# Nanobody mutations against an XRE family transcriptional regulator

Target sequence: MTTSSRVKALLELTETDQNTFAAAFGMTTPQAMNNKLRRDSWSARDLAKAAALCGAKLAFILPDGSQLILAPDEE

Starting nanobody, with residues numbered sequentially along each chain: QVQLVESGGGPVEAGGSLRLSCAASGRTSSIYLLAWFRQAPGKEREFLSVLFLQVDSTSIADSVKGRFTMSRDPAKITVYLQMNGLKPEDTAVYYCAALSLGGRLDAFDSSVYADWGQGTQVTVSS

The predicted pose of the binder on its target:
Amino acid sequence: MTTSSRVKALLELTETDQNTFAAAFGMTTPQAMNNKLRRDSWSARDLAKAAALCGAKLAFILPDGSQLILAPDEE
Amino acid sequence: QVQLVESGGGPVEAGGSLRLSCAASGRTSSIYLLAWFRQAPGKEREFLSVLFLQVDSTSIADSVKGRFTMSRDPAKITVYLQMNGLKPEDTAVYYCAALSLGGRLDAFDSSVYADWGQGTQVTVSS
């Protein structure tokens, strides 16, 4: 299971248009996002941005069930 | 509910410039996208630009890239559309629109935006 397959599942489950998602990452063409998906080149920063864009959160789930949220970096 | 108020439209000569403003008020914490669209008589609404608030980035349509620029006031929920090199074919009603989370997230599809301003008329004379 690749990280890209999980990102694609995120987009599907949140009904997020892939071209909209690509634009939020500053990509000028849909092809650039297709290339990123194929290369499976996702940093932790990328995943936090992906989650925030789609209305989700990136988190560690601790053994007691609590969560440690990893938010996108601020500029 | 979000309220949007556009301003800055009006008549302008070809080659001129205008700066449109859109002030958002109400439940602004729920806004995910703020976008500019325009609608010429007898045509569908055309996407121009979008601000992705959660990641503080913008995108602009290829048809106006190089002439139009979107920006924001960092201290408040106000976005701007700077329009340079205006042409008669830019004549349209310009709308500000907001998308809140709760449905399809498609920046380019006007039908997903729930909140719209009343629009501001831009008329470019030759």

Every structure and effect described here comes from a computer prediction of the interface, not from measurement.

## Variant 1

Problem: The binder takes phenylalanine in place of Leu101 and serine in place of Arg104, both in CDR3. Leu101 grazes the target's Cys54 and Gly55, and Arg104 its Glu15. What happens?

Solution: Computed binding goes down, so the starting design stays. Phe101 finds no lasting contact, and Ser104 still only brushes Glu15. Losing a positive charge near that glutamate may matter, but these faint contacts explain little.

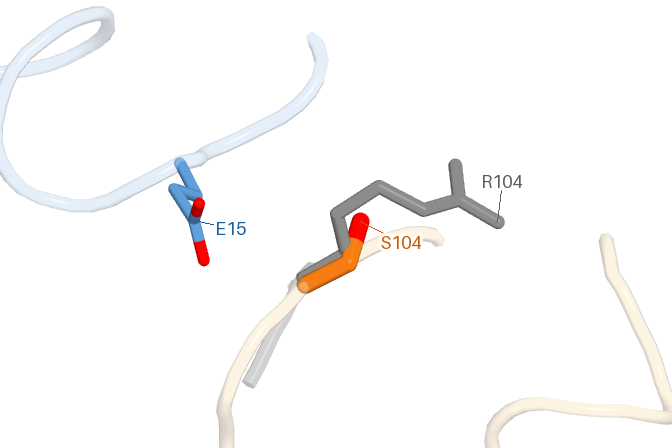
Serine in place of Arg104 near the target's Glu15, with the old side chain gray, the new one orange and target residues blue. Dashes in these pictures mark polar contacts in a single prediction; the description keeps to bonds found in a majority of the models.

## Variant 2

Problem: In CDR3, Asp106 lies against the target's like-charged Asp17, and Phe108 rests on its Asn19 and Thr20. What follows from tryptophan in place of Asp106 and methionine in place of Phe108?

Solution: The variant comes out far behind in the prediction and is dropped. No reliable pose emerges, so its contacts are unknown. Tryptophan may be too bulky here, though the mutations cannot be judged separately.

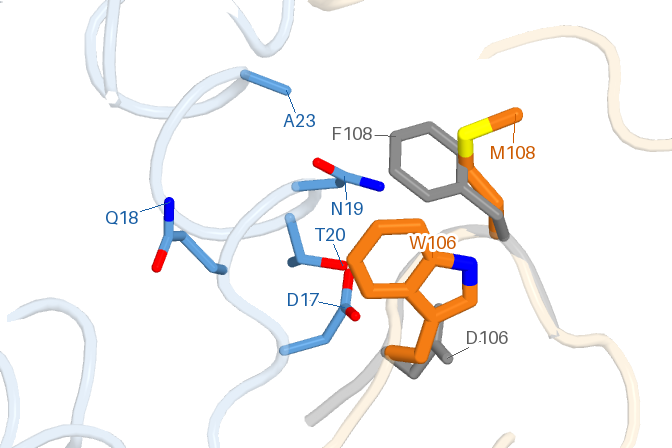
Trp106 and Met108 laid onto the earlier pose, near the target's Asp17, Asn19 and Thr20.

## Variant 3

Problem: Tyr32 in CDR1 covers the target's Gly55, while Phe52 in CDR2 packs against its helical Thr20, Ala23, Ala24 and Leu53. How does the binder fare with valine in place of Tyr32 and isoleucine in place of Phe52?

Solution: Computed binding goes down sharply, the complex cannot be placed with confidence, and neither mutation is kept. A compact, branched side chain probably cannot span the largely nonpolar patch under the Phe52 ring.

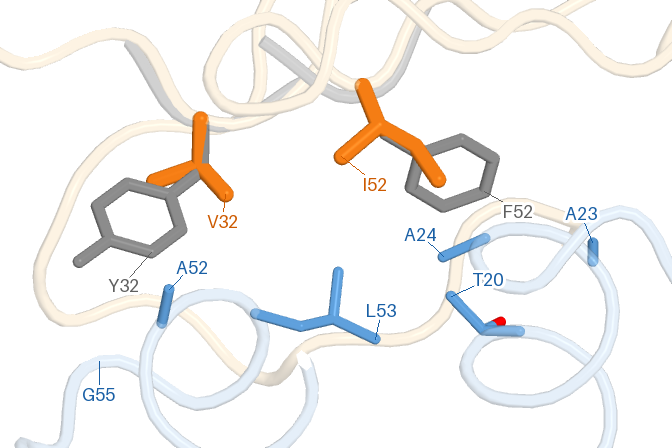
Val32 and Ile52 laid onto the earlier pose, near the target's Thr20, Ala23, Ala24, Leu53 and Gly55.

## Variant 4

Problem: The binder gets isoleucine in place of Val55, a CDR2 residue against the target's Lys49, and asparagine in place of Asp106, beside the target's Asp17. Which way does the prediction move?

Solution: Computed binding goes up, making this the best design so far. Ile55 reaches the target's Ala24 as well as Lys49, Asn106 meets Asp17 without repulsion, and the binder's Leu105 gains the target's Leu53. Fuller packing, charge relief or both could be responsible.

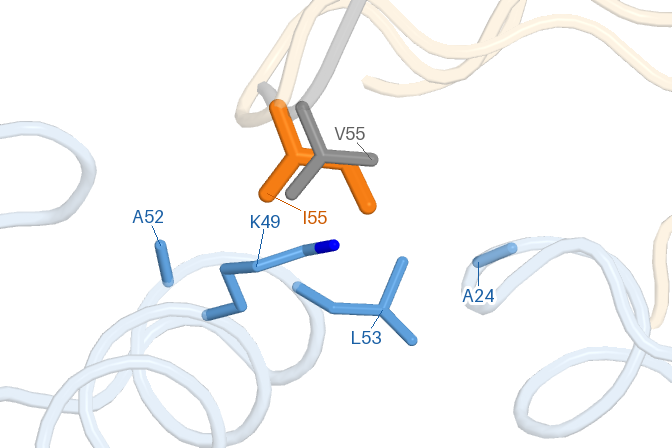
Isoleucine in place of Val55, among the target's Ala24, Lys49, Ala52 and Leu53.

## Variant 5

Problem: Leu105 in CDR3 forms backbone hydrogen bonds with the target's Glu15 and Asp17 and packs against its Thr16, Thr20 and Leu53. What comes of lysine in place of Leu105, with alanine in place of Phe52 over the helical patch?

Solution: This pair falls far behind in the prediction and is discarded. The binder shifts: Ala52 touches only the target's Ala24, and the Lys105 backbone bonds to Thr20 instead. New contacts from the binder's Tyr32, Leu33 and Val50 apparently cannot replace two hydrophobic anchors.

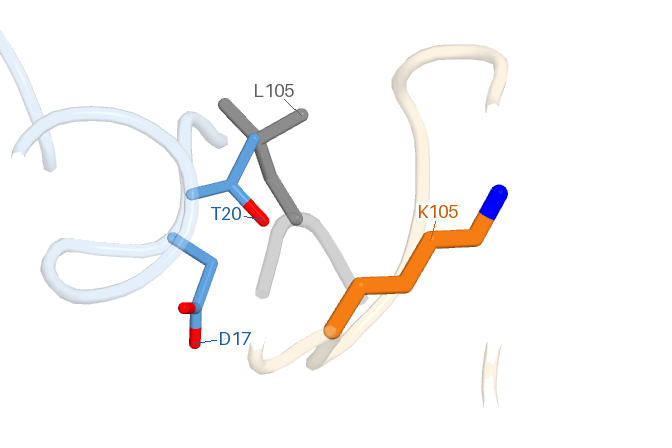
Lysine in place of Leu105 near the target's Asp17 and Thr20, with the old binder laid onto the new pose.

## Variant 6

Problem: Tyr32 still lies on the target's Gly55, and Leu101 now has no stable target contact. What do leucine in place of Tyr32 and proline in place of Leu101 do?

Solution: The variant comes out ahead in the prediction and becomes the best design so far. Leu32 keeps the Gly55 contact, Pro101 makes none, and the target's Leu53 trades the binder's Phe52 and Leu105 for Ile55. Proline may stiffen CDR3, but the contacts do not explain the gain.

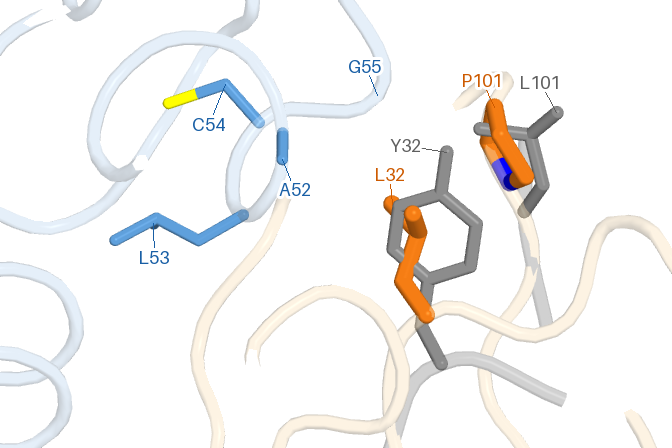
Leu32 and Pro101 near the target's Ala52, Leu53, Cys54 and Gly55.

## Variant 7

Problem: Asp56 in CDR2 has no regular target contact, while Asn106 touches the target's Asp17. What is the effect of glycine in place of Asp56 and aspartate in place of Asn106?

Solution: Computed binding holds roughly level, and the best design so far stands. Gly56 makes no contact, and Asp106 restores the like-charge pairing. Either that repulsion costs little or the glycine offsets it.

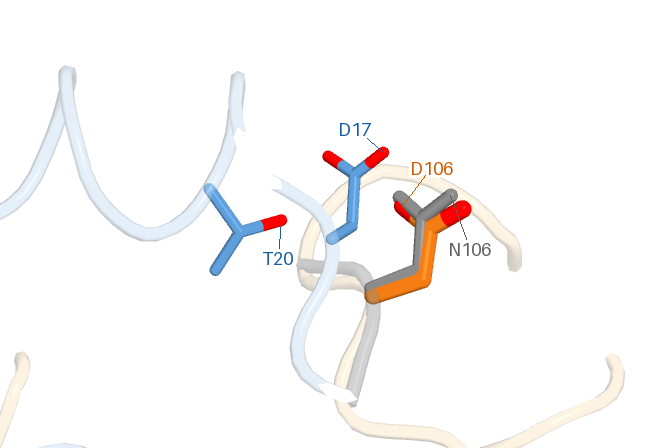
Aspartate in place of Asn106, near the target's Asp17 and Thr20.

## Variant 8

Problem: The binder receives glutamine in place of Leu105, now packed against the target's Thr16, Thr20 and Cys54, and serine in place of Phe108, which covers Asn19 and Thr20. How does it compare?

Solution: It comes out behind in the prediction and is set aside. Gln105 keeps the backbone bonds and adds hydrogen bonds to the target's Thr16 and Leu53 backbone, but loses Thr20 and Cys54. Ser108 and Leu32 lose touch with the target. The new polar bonds seem not to repay the lost packing.

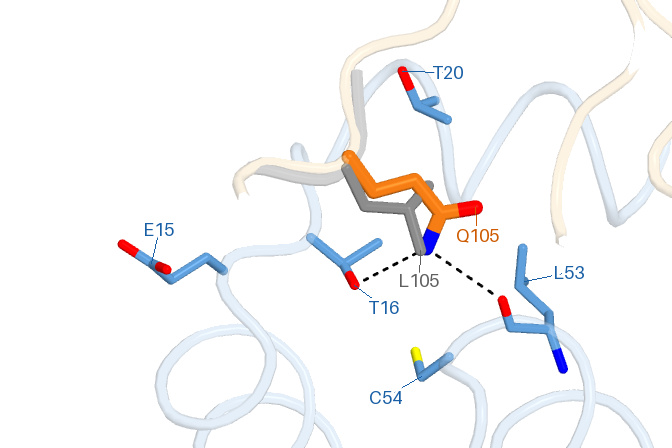
Glutamine in place of Leu105, among the target's Glu15, Thr16, Thr20, Leu53 and Cys54.

## Variant 9

Problem: Gly103 in CDR3 skims the target's Thr14 and Glu15, and Asn106 adjoins its Asp17. What happens with arginine in place of Gly103 and threonine in place of Asn106?

Solution: Down goes computed binding, and neither mutation is retained. Arg103 finds no steady partner, while Thr106 still touches Asp17. The contacts say little, though the loop may need glycine's flexibility.

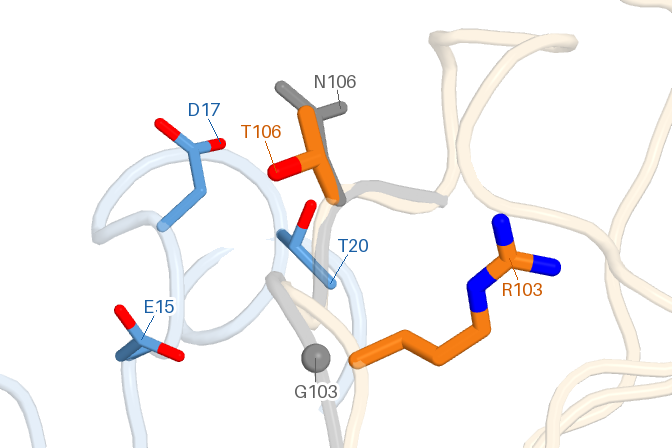
Arg103 and Thr106 near the target's Glu15, Asp17 and Thr20.

## Variant 10

Problem: Neither Leu53 nor Asp56 of the binder's CDR2 keeps steady contact with the target. What results from serine in place of Leu53 and glycine in place of Asp56?

Solution: Computed binding goes up, and this is now the best design so far. Neither new residue contacts the target, whose own Leu53 passes from the binder's Ile55 back to Phe52. The effect is probably indirect, perhaps through the shape of CDR2.

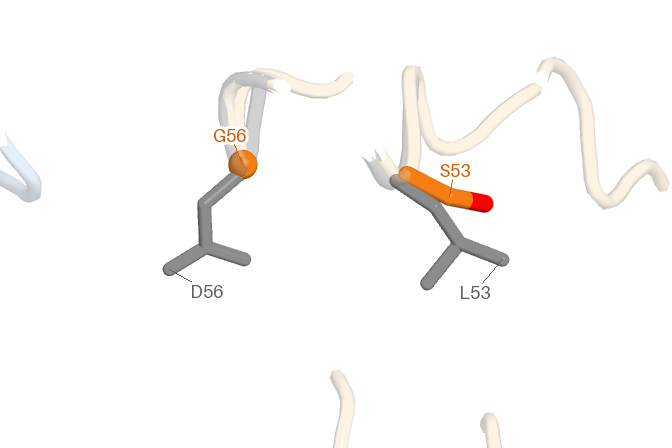
The binder's Ser53 and Gly56, with no target residue close enough to draw.

## Variant 11

Problem: Ile55 sits against the target's Ala24 and Lys49, and Gly103 lightly touches its Thr14 and Glu15. How do tryptophan in place of Ile55 and histidine in place of Gly103 fare?

Solution: They land far behind in the prediction, without a trustworthy pose, and are dropped. Both add considerable bulk, so crowding at either site is plausible.

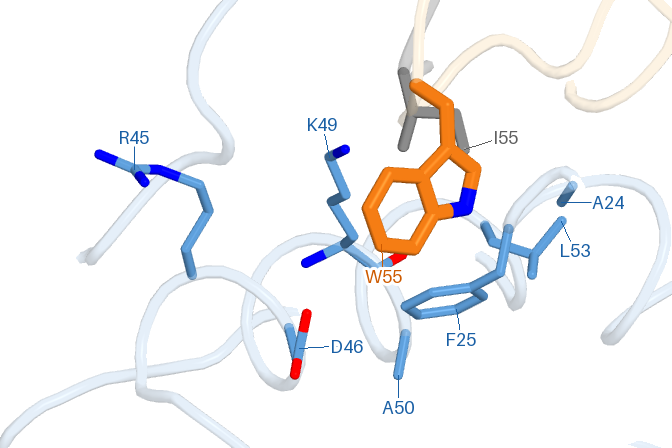
Tryptophan in place of Ile55, laid onto the earlier pose near the target's Ala24, Lys49 and Leu53.

## Variant 12

Problem: Phe52 spans the target's Thr20, Ala23, Ala24 and Leu53, and Asn106 meets its Asp17. What about leucine in place of Phe52 with threonine in place of Asn106?

Solution: Computed binding goes down steeply, so the best design so far remains. No dependable pose is found. Leucine probably covers too little of the patch, although Thr106, also present in variant 9, may share the cost.

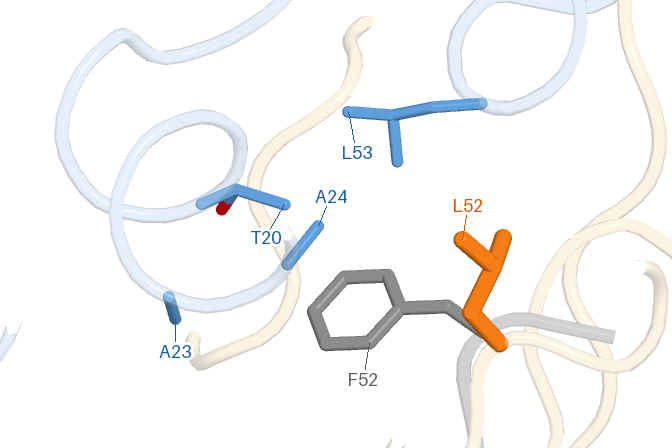
Leucine in place of Phe52, laid onto the earlier pose near the target's Thr20, Ala23, Ala24 and Leu53.

## Variant 13

Problem: Leucine in place of Phe52, over the same patch, now accompanies leucine in place of Ser59, a CDR2 residue just brushing the target's Ala23. Where does this pairing land?

Solution: It finishes behind in the prediction and is not kept. Leu59 packs against the target's Ala23, but the binder's Leu52 holds only Ala24 and Leu53, and Ser57 loses its hydrogen bond to the Ala24 backbone. Two leucines seem unable to stand in for one well-placed ring.

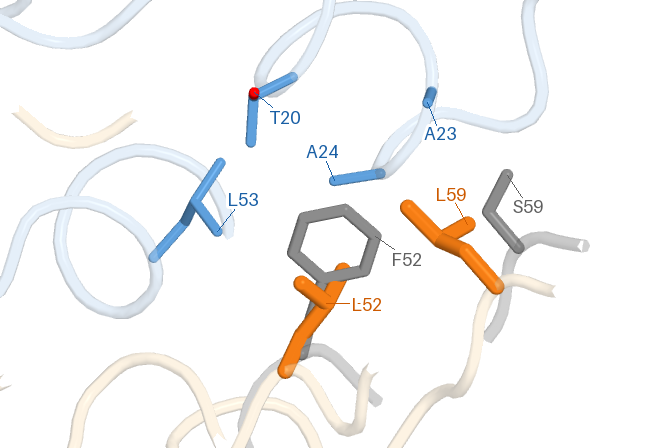
The binder's Leu52 and Leu59 near the target's Thr20, Ala23, Ala24 and Leu53.

## Variant 14

Problem: Ser57 in CDR2 hydrogen-bonds to the backbone of the target's Ala24, and Phe108 lies over its Asn19 and Thr20. What changes with valine in place of Ser57 and valine in place of Phe108?

Solution: Computed binding is essentially unchanged, and the variant is not adopted. Val57 packs against Ala24 instead of bonding to it, and Val108 loses contact. Neither original interaction appears essential, unless the new packing masks a loss.

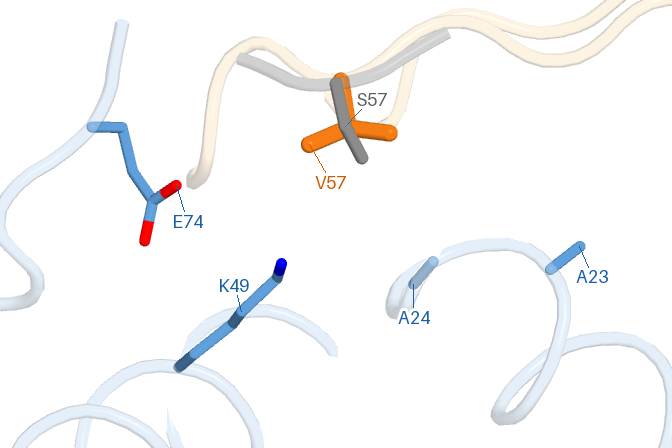
Valine in place of Ser57, near the target's Ala23, Ala24 and Lys49.

## Variant 15

Problem: The mutations are tryptophan in place of Leu32, which touches the target's Gly55, and valine in place of Ile55, which touches its Ala24 and Lys49. What is the outcome?

Solution: Computed binding goes down a long way, and both are discarded. Trp32 adds the target's Cys54, while Val55 trades Ala24 for Leu53. The binder's Leu105 loses Cys54 and its Arg104 loses Glu15, suggesting that the large ring displaces CDR3, though valine may contribute.

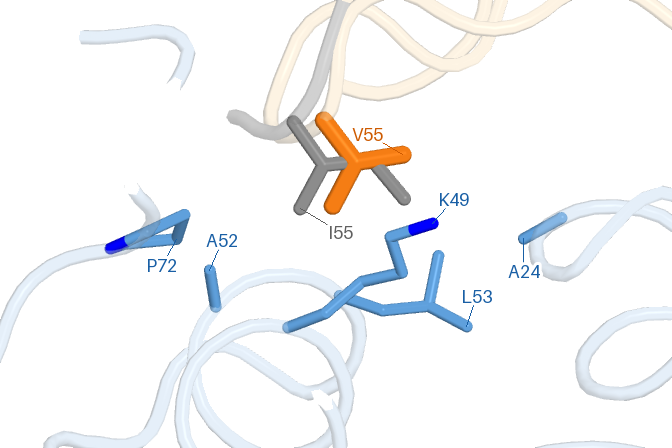
Valine in place of Ile55, near the target's Ala24, Lys49, Ala52 and Leu53.

## Variant 16

Problem: Leu105 nestles among the target's Thr16, Thr20 and Cys54, and Asn106 borders its Asp17. What do tyrosine in place of Leu105 and glutamate in place of Asn106 bring?

Solution: The prediction puts this variant behind, leaving the best design so far in place. Tyr105 keeps the backbone bonds but swaps the target's Cys54 for Leu53, and Glu106 brings negative charge beside Asp17. The binder's Leu32, Arg104 and Phe108 each lose a contact, so bulk may matter alongside repulsion.

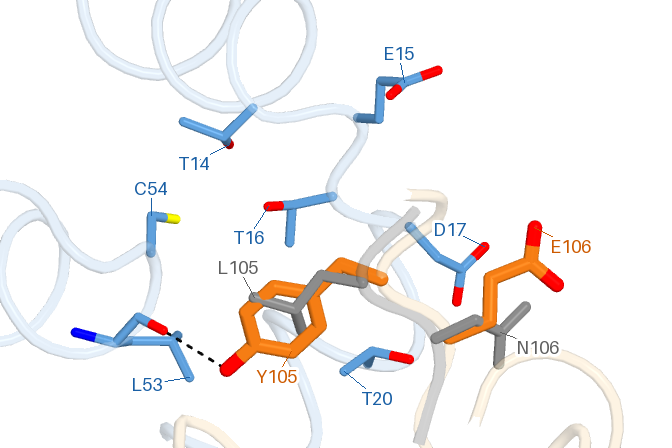
Tyr105 and Glu106 near the target's Thr16, Asp17, Thr20, Leu53 and Cys54.

## Variant 17

Problem: The binder takes asparagine in place of Leu32, over the target's Gly55, and arginine in place of Asn106, next to its Asp17. How does the prediction respond?

Solution: Computed binding goes down heavily, and the pair is dropped. Arg106 forms a salt bridge with Asp17, but Asn32 leaves Gly55 and only grazes the target's Leu53. The binder's Leu105 and Phe108 also shift their contacts. The salt bridge seems insufficient to offset the disturbed packing.

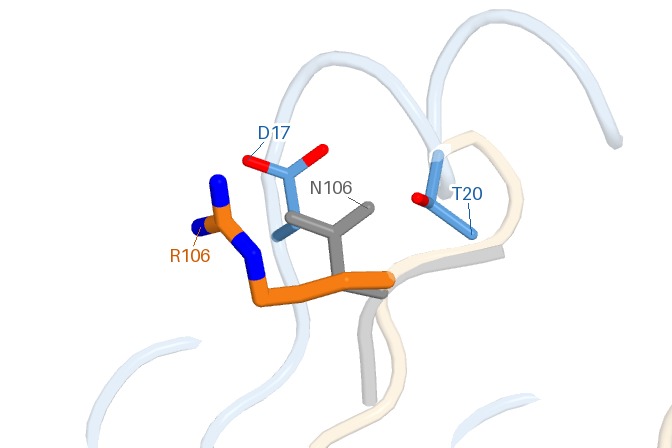
Arginine in place of Asn106, near the target's Asp17 and Thr20.

## Variant 18

Problem: Both Leu105 and Phe108 press on the target's Thr20, with Leu105 also against Thr16 and Cys54, and Phe108 against Asn19. What follows from lysine in place of Leu105 and leucine in place of Phe108?

Solution: The variant ends far behind in the prediction and is not carried forward. Lys105 keeps the backbone bonds and adds a hydrogen bond to the target's Thr14 backbone, but loses Thr20; Leu108 makes no lasting contact. Since variant 14 tolerates losing Phe108, a charge in leucine's sheltered site is the likelier cause.

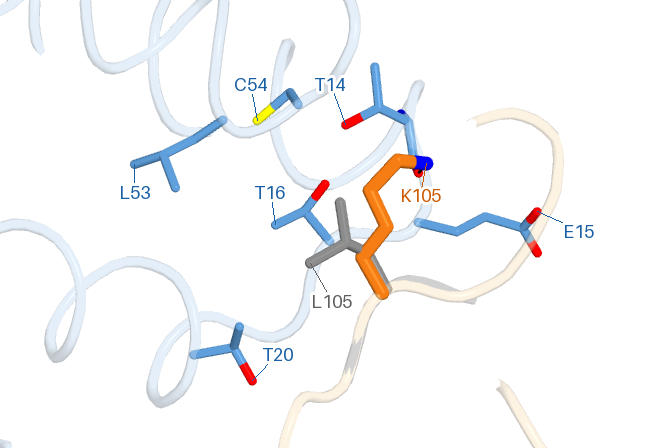
Lysine in place of Leu105, among the target's Thr14, Glu15, Thr16, Thr20 and Cys54.

## Variant 19

Problem: Ile55 contacts the target's Ala24 and Lys49, while Leu105 bonds to its Glu15 and Asp17 backbone and packs alongside. What happens with valine in place of Ile55 and glutamate in place of Leu105?

Solution: Computed binding goes far down, no convincing pose appears, and neither mutation stays. The starting design holds a pose with Val55, so suspicion falls mainly on burying glutamate near two acidic target residues.

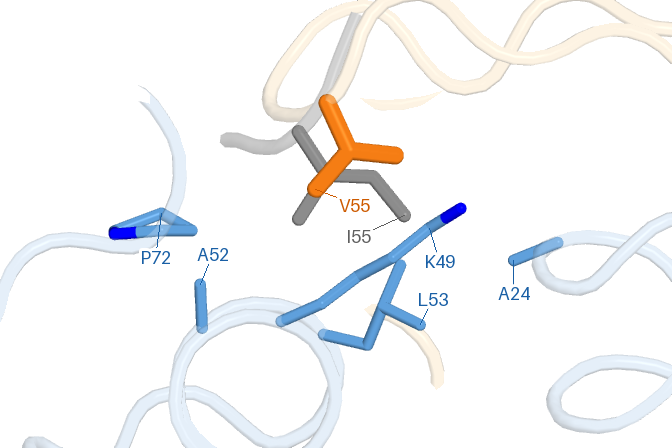
Valine in place of Ile55, laid onto the earlier pose near the target's Ala24, Lys49 and Leu53.

## The final design

Variant 10 is the best overall, far ahead of the start in the prediction and with a confidently modelled interface. It carries Ile55 and Asn106 from variant 4, Leu32 and Pro101 from variant 6, and its own Ser53 and Gly56.

Final sequence: QVQLVESGGGPVEAGGSLRLSCAASGRTSSILLLAWFRQAPGKEREFLSVLFSQIGSTSIADSVKGRFTMSRDPAKITVYLQMNGLKPEDTAVYYCAALSPGGRLNAFDSSVYADWGQGTQVTVSS

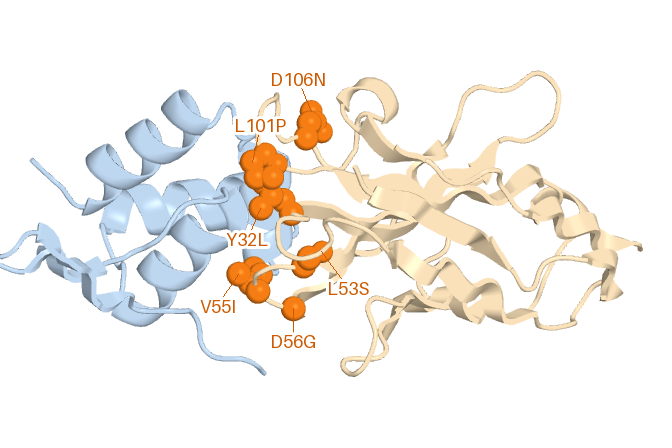
The whole final complex, with the target pale blue, the binder pale orange and side chains that differ from the start as orange spheres.

## What this target wants

The predictions favor two hydrophobic anchors on the binder. Phe52 lays an aromatic ring across the target's Thr20, Ala23, Ala24 and Leu53. Leu105 packs against Thr16, Thr20 and Cys54 while its backbone bonds to Glu15 and Asp17, and neighboring Ala107 adds a backbone hydrogen bond to Thr20. Every variant that replaces either anchor comes out behind, though always with a second mutation present.

Around the anchors, the predictions favor medium aliphatic side chains at binder positions 32 and 55, facing the target's Gly55 and its Ala24 and Lys49 respectively. Neutral asparagine suits position 106, although aspartate is tolerated alongside Gly56. Ser57 and Phe108 can be exchanged together for valines, and Ser53, Gly56 and Pro101 accompany gains without steady target contact.

The predictions argue against smaller side chains at binder position 52, polar or charged ones at 105, tryptophan at 32, 55 or 106, and large replacements for Gly103. Extra hydrogen bonds or a salt bridge do not rescue computed binding in variants that give up nonpolar packing.